# Side-chain choices in a minibinder against a SnoaL-like protein

The target, a SnoaL-like domain-containing protein from Actinomycetes: MVYEVPSPVQASVDATNAGDLEAFLASFTPDGVVDDWGRVFTGPAEITEWSNNEYIGKKLTLEVTSTRSEGDVTTVIADVGGDGFNGPSTFIYAVDGDRVARMTIRE

The starting design, a 75-residue minibinder: SELERFLDRLRPRYSEEELRQFVHHMRRFKDMVEDAAKNGPEAEKFALSFFRTMMKYMLSKGLTDEEIAELYRAA

Co-folded model of the target and the binder:
Amino acid sequence: MVYEVPSPVQASVDATNAGDLEAFLASFTPDGVVDDWGRVFTGPAEITEWSNNEYIGKKLTLEVTSTRSEGDVTTVIADVGGDGFNGPSTFIYAVDGDRVARMTIRE
Amino acid sequence: SELERFLDRLRPRYSEEELRQFVHHMRRFKDMVEDAAKNGPEAEKFALSFFRTMMKYMLSKGLTDEEIAELYRAA
Repeated sequence: MVYEVPSPVQASVDATNAGDLEAFLASFTPDGVVDDWGRVFTGPAEITEWSNNEYIGKKLTLEVTSTRSEGDVTTVIADVGGDGFNGPSTFIYAVDGDRVARMTIRE
Repeated sequence: SELERFLDRLRPRYSEEELRQFVHHMRRFKDMVEDAAKNGPEAEKFALSFFRTMMKYMLSKGLTDEEIAELYRAA
């Protein structure tokens, strides 16, 4: 599915739904950040461990229900599925050029 | 409730968002513990890995070991 979002945000969502850790990591800047409800993971090694335990390793799926972009920030509302948390969640992407500098997860 | 009374004691030190984050992570941890009891060593590894990062987070926010234990019981 194609959404009205910047290309690195689309790549992040697609990689998540494909279970593709390498593509997911590639959507970030080299020192990119995941902020999972205030738990912060910086850089590919920390994001990999978090993802294997809680994200791609739990086969998360994102059913996007709305998107909004303003400046360098894109907000995606998605119904989250998979073997971990399920339900609606807000994904806030700070974009730097063609990559995601920060992916923030909230309610 | 017990959880609400516990959170009331923390409110002077934390925002409502921070309190929701603490509860969110503890509830996820408790779910993982239940899964580990049912599903053996693979599920245990996930629960332990989550526990380590949850503890690091909560301690970095200034919760004490006793407060974290109280949250576990109340959440």

The target's site combined strand residues D36, R39, F41 and R106, helix residues E49, N53 and E54, and loop residues W37, G38, K58, F85 and E107. It thus presented both kinds of charge alongside aromatic rings, and the binder faced it with helices 2 and 3.

All structures and binding outcomes here were computational predictions, and none was measured. Each trial made one substitution in the working design, the best-ranked sequence up to that point, and was judged against it.

## 1. Q21W

Q21W, in binder helix 2, ranked worse. The glutamine had rested against the target's W37, and with tryptophan the binder could not be placed reliably. Two indole rings can stack, but there may have been too little room here.

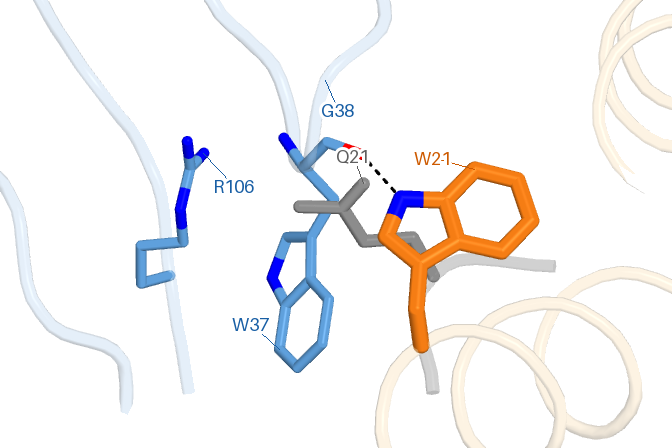
Q21W with target W37, G38 and R106, showing the old side chain in gray, the new one in orange and target residues in blue. These views use one predicted model apiece and draw its polar contacts as dashes; some don't hold up in repeat predictions, and the text doesn't count them.

## 2. F50I

In helix 3, F50I gave a poorer predicted binder. The phenylalanine had lain against target R39 and E54, while the variant had no dependable docking arrangement. A branched isoleucine probably could not replace the ring's flat face.

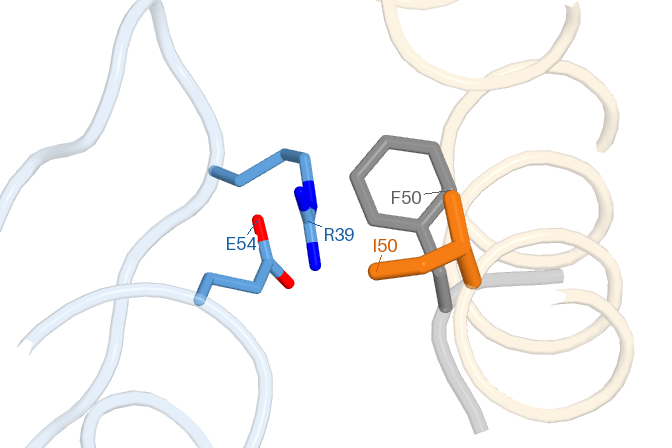
F50I beside target R39 and E54.

## 3. Y57R

Y57R, further along helix 3, ranked worse. Tyrosine had covered target G38 and R39, and arginine left the binder's position uncertain. Losing the ring and bringing a positive charge near R39 may both have contributed.

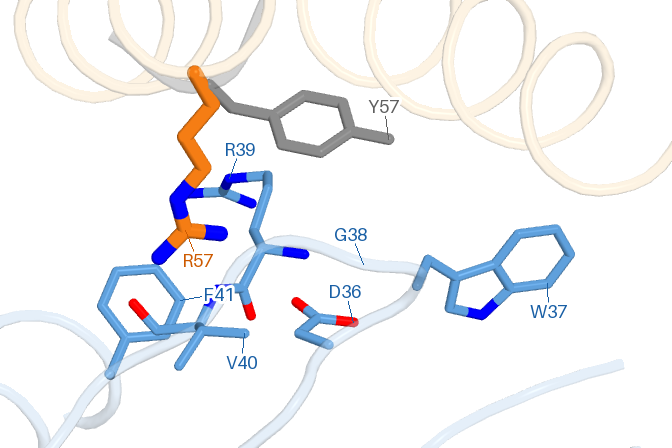
Y57R laid onto the earlier design's pose, with target residues D36 through F41.

## 4. Y57Q

The Y57Q variant was a poorer predicted binder. No convincing complex emerged once tyrosine's contacts with target G38 and R39 were given up. Since glutamine is neutral, charge repulsion alone could not account for both results at this position.

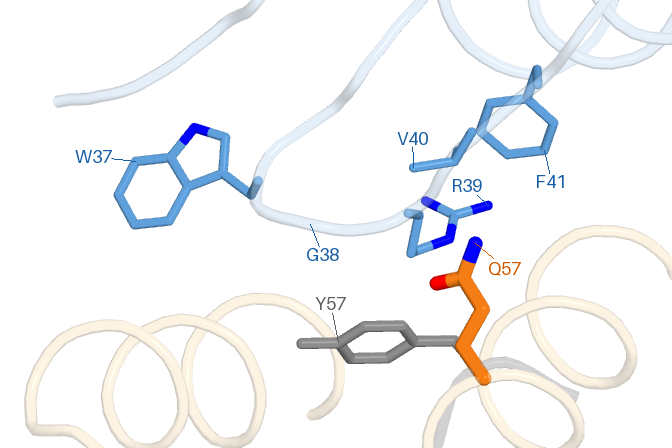
Y57Q laid onto the earlier design's pose, with target residues W37 through F41.

## 5. R28F

With R28F in helix 2, the design ranked far worse. Arginine had formed salt bridges with target D36 and E54, despite the like charge of target R39 nearby. Phenylalanine cannot pair with carboxylates, which probably explains why the variant found no reliable placement.

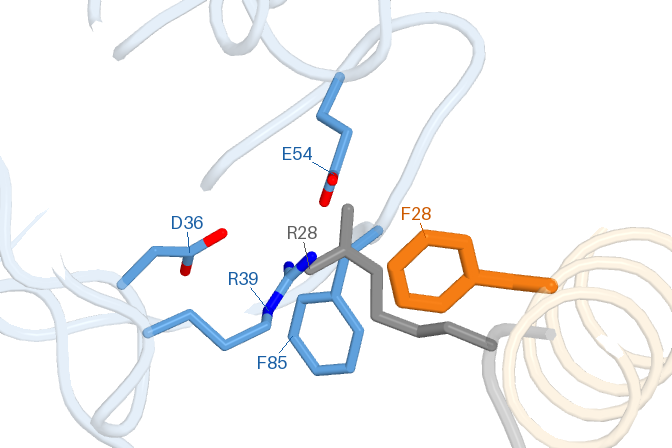
R28F among target D36, R39, E54 and F85.

## 6. F50E

F50E ranked worse. The ring's packing against target R39 and E54 gave way to an uncertain complex. Glutamate could in principle pair with R39, but it also offered less nonpolar surface and may have been repelled by E54.

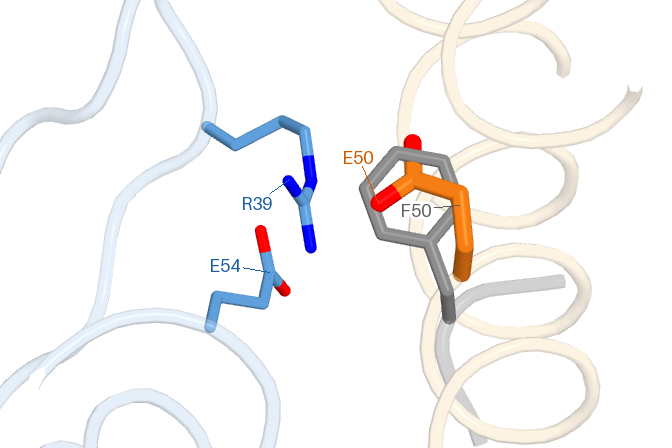
F50E superimposed on the earlier design's pose, with target R39 and E54.

## 7. H25Y

H25Y, in helix 2, produced a poorer predicted binder. Histidine had hydrogen-bonded to the backbone of target D36 and W37 and leaned on W37 and R39. The variant could not be docked with confidence, perhaps because tyrosine was too bulky so near that backbone.

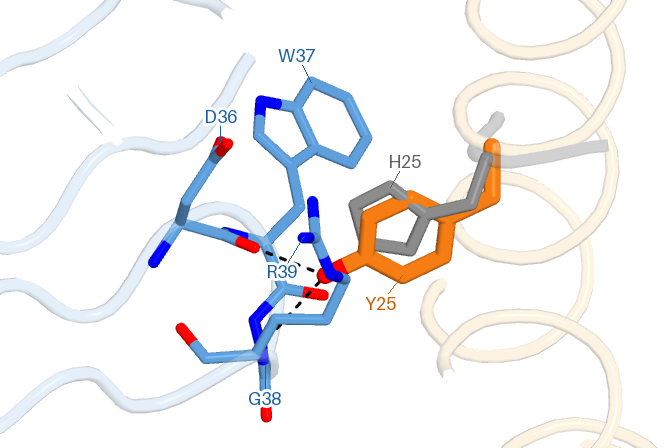
H25Y with target D36, W37, G38 and R39.

## 8. F46S

F46S, in helix 3, ranked far better and replaced the start as the working design. Phenylalanine had pressed against target N53 and K58, whereas serine only grazed them. Elsewhere, binder H25 lost its hydrogen bond to the target's D36 backbone. Reduced contact does not itself explain the gain, but a small hydroxyl side chain plausibly suited this polar patch better than a large hydrophobic ring.

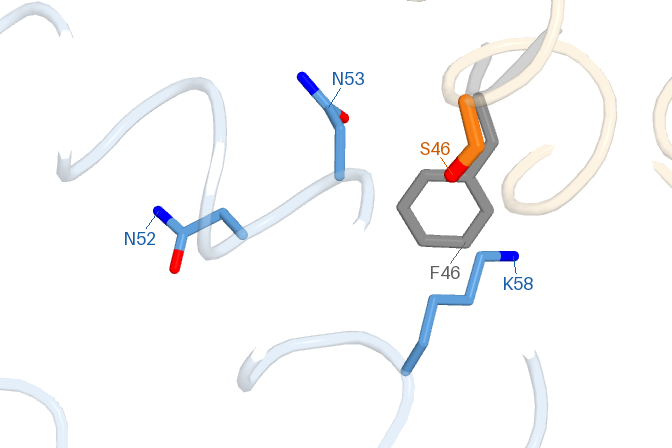
F46S near target N52, N53 and K58.

## 9. Y57H

Y57H made a far poorer predicted binder. Histidine settled against target W37 instead of G38 and R39, and the binder shifted. Its H24 and M32 met target E107 and E54, respectively, and its K45 formed a salt bridge with target E49. These gains apparently did not offset losing the bridge from binder E17 to target R106 and the packing of binder Q21 and H24 against W37.

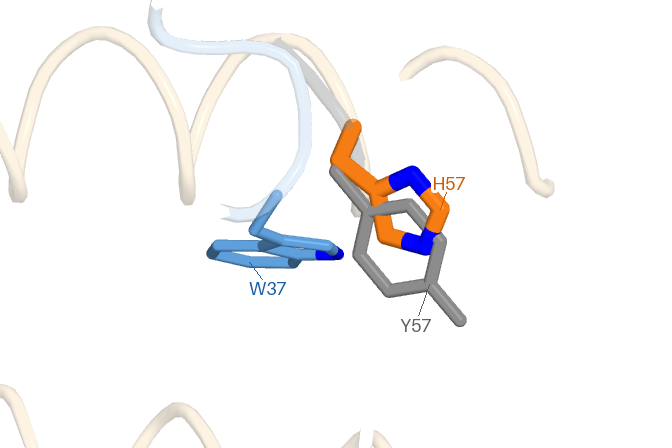
Y57H and target W37, with the old binder laid onto the new pose.

## 10. F50Y

The design carrying F50Y ranked worse. Tyrosine kept the contact with target R39 but exchanged E54 for W37 as the binder moved. Binder H24 gained packing and a hydrogen bond with target E107, and binder M32 reached E54. Binder E17 again lost its bridge to target R106, and Q21 and H24 left W37. The original arrangement seemed unable to accommodate the added hydroxyl.

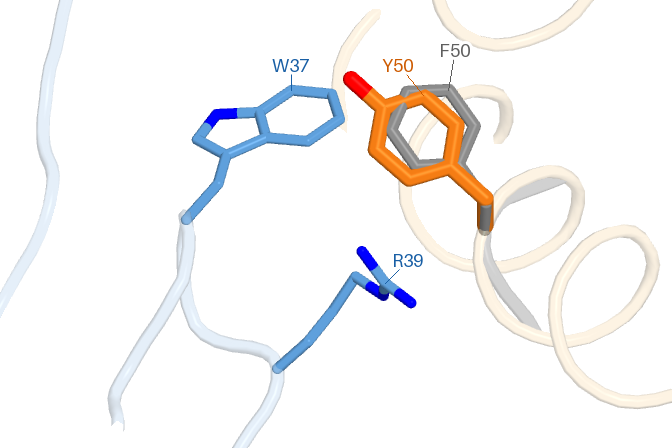
F50Y and target W37 and R39, with the old binder laid onto the new pose.

## 11. Y57F

Y57F ranked better, and the working design became F46S/Y57F. Phenylalanine lay against target G38 and R39 just as tyrosine had, so the contacts did not explain the difference. Possibly it preserved the ring's fit while avoiding the cost of stripping water from a hydroxyl.

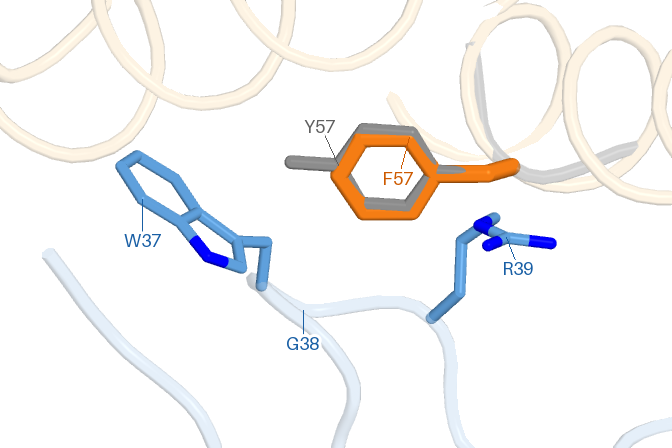
Y57F beside target W37, G38 and R39.

## 12. F57I

F57I ranked far worse. Isoleucine still touched target R39 but no longer G38, and binder T53 traded its hydrogen bond to R39 for simple packing. Hydrophobicity alone appeared insufficient. Glycine leaves the backbone exposed, and a flat six-membered ring may cover it better than a branched chain.

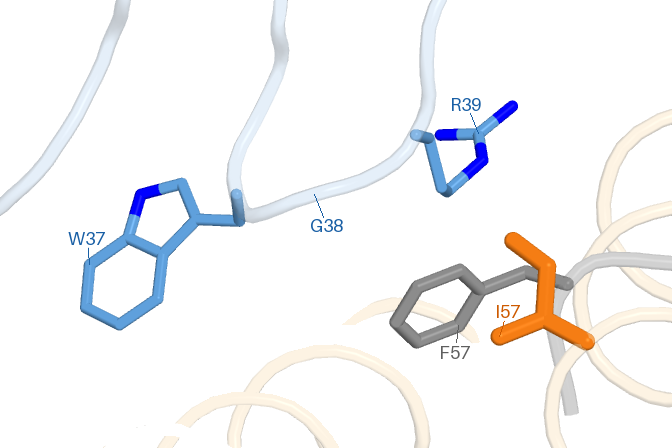
F57I with target W37, G38 and R39.

## 13. H24Y

In helix 2, H24Y yielded a poorer predicted binder. Either ring sat against target W37, and the variant even added hydrogen bonds from binder H25 to target R39 and from binder S49 to target E49. The contacts left the decline unexplained.

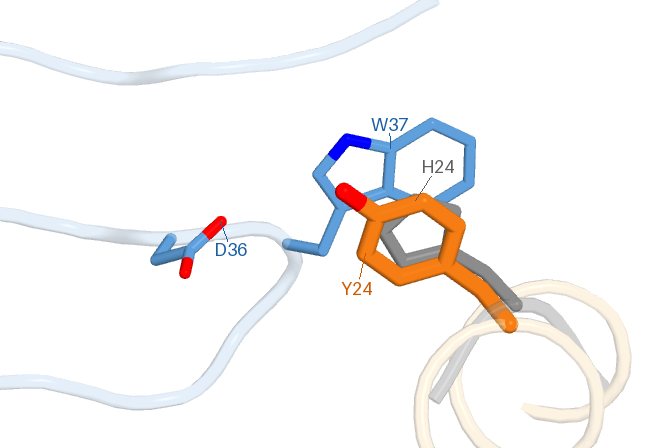
H24Y near target D36 and W37.

## 14. D35Q

The helix 2 substitution D35Q ranked far worse. Aspartate had only brushed target K58, and glutamine kept no consistent contact with the target. So small a change in contact hardly explains the drop, although the negative charge may have attracted K58 from a distance.

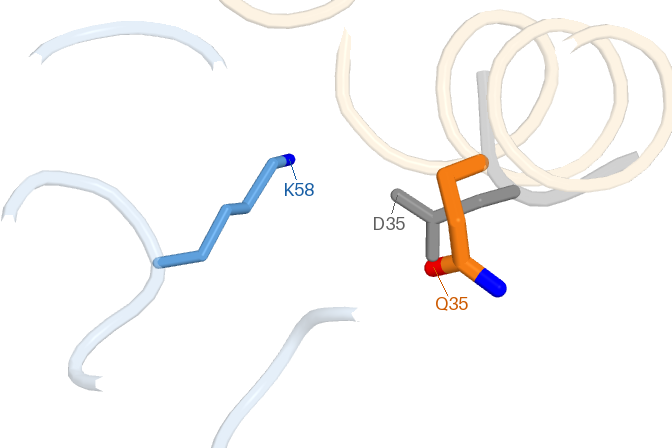
D35Q and target K58.

## 15. R52K

R52K, in helix 3, left the ranking essentially unchanged and was not carried forward. Arginine had made a salt bridge with target E49, while lysine had no lasting partner on the target. That bridge therefore seemed to contribute little.

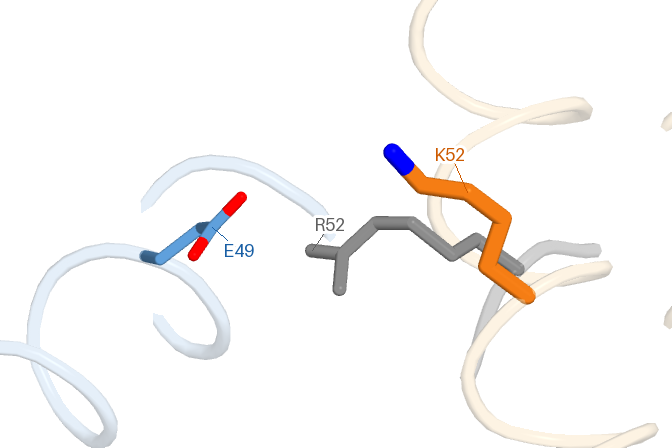
R52K and target E49.

## 16. H25D

H25D gave a better predicted binder and joined the working design. Histidine had hydrogen-bonded to the target's W37 backbone and rested on W37 and R39. Aspartate made only glancing contact with target D36, W37 and R39, and binder F57 lost its packing against R39. These losses do not explain the improvement. A shorter side chain may have eased crowding, consistent with the tyrosine result, or its charge may have complemented R39.

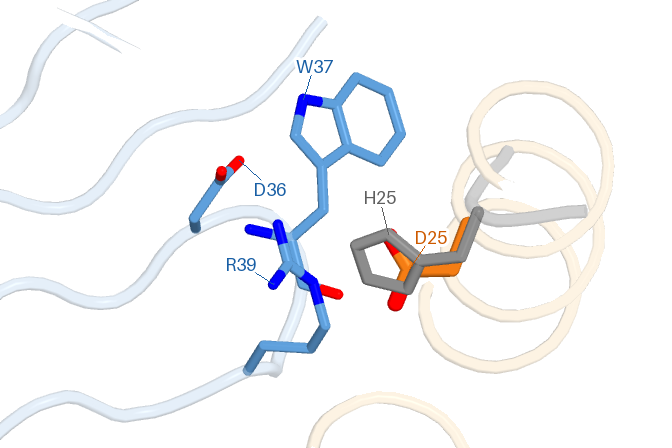
H25D among target D36, W37 and R39.

## 17. T53W

With T53W in helix 3, the design was a far poorer predicted binder. Threonine had hydrogen-bonded to target R39 and fitted against R39 and F41. The variant gave no trustworthy complex, suggesting that the indole was too large or that the hydroxyl was needed.

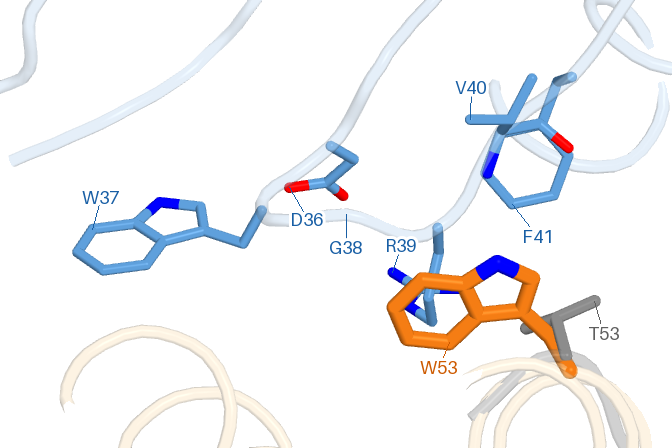
T53W laid onto the earlier design's pose, with target residues D36 through F41.

## What this target wants from a binder

The best design overall carried H25D/F46S/Y57F. It ranked far better than the start, and its interface was predicted with confidence.

Its sequence: SELERFLDRLRPRYSEEELRQFVHDMRRFKDMVEDAAKNGPEAEKSALSFFRTMMKFMLSKGLTDEEIAELYRAA

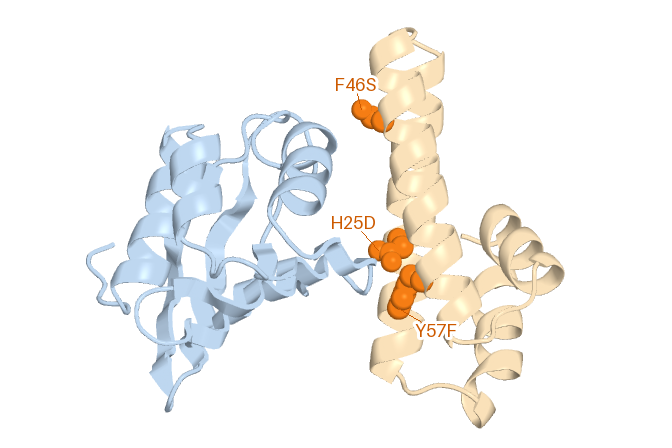
The final complex, with the target in pale blue, the binder in pale orange and the H25D/F46S/Y57F side chains as orange spheres.

On binder helix 2, the predictions favored arginine at 28, bridging target D36 and E54, and glutamine at 21 and histidine at 24 against target W37. Binder E17 paired with target R106, though it was never varied. Aspartate was preferred at 25 and 35 despite making little direct contact.

On helix 3, they favored phenylalanine at 50, against target R39 and E54, and at 57, over target G38. Small hydroxyl side chains completed this face. In the final model, binder S46 and the untested S49 hydrogen-bonded to target N53, while binder T53 hydrogen-bonded to target R39 and touched F41.

The predictions argued against the bulky aromatics tried at binder positions 21, 24, 25, 46 and 53, against removing the charge at 28 or 35, and against polar, charged or branched replacements for the phenyl rings at 50 and 57.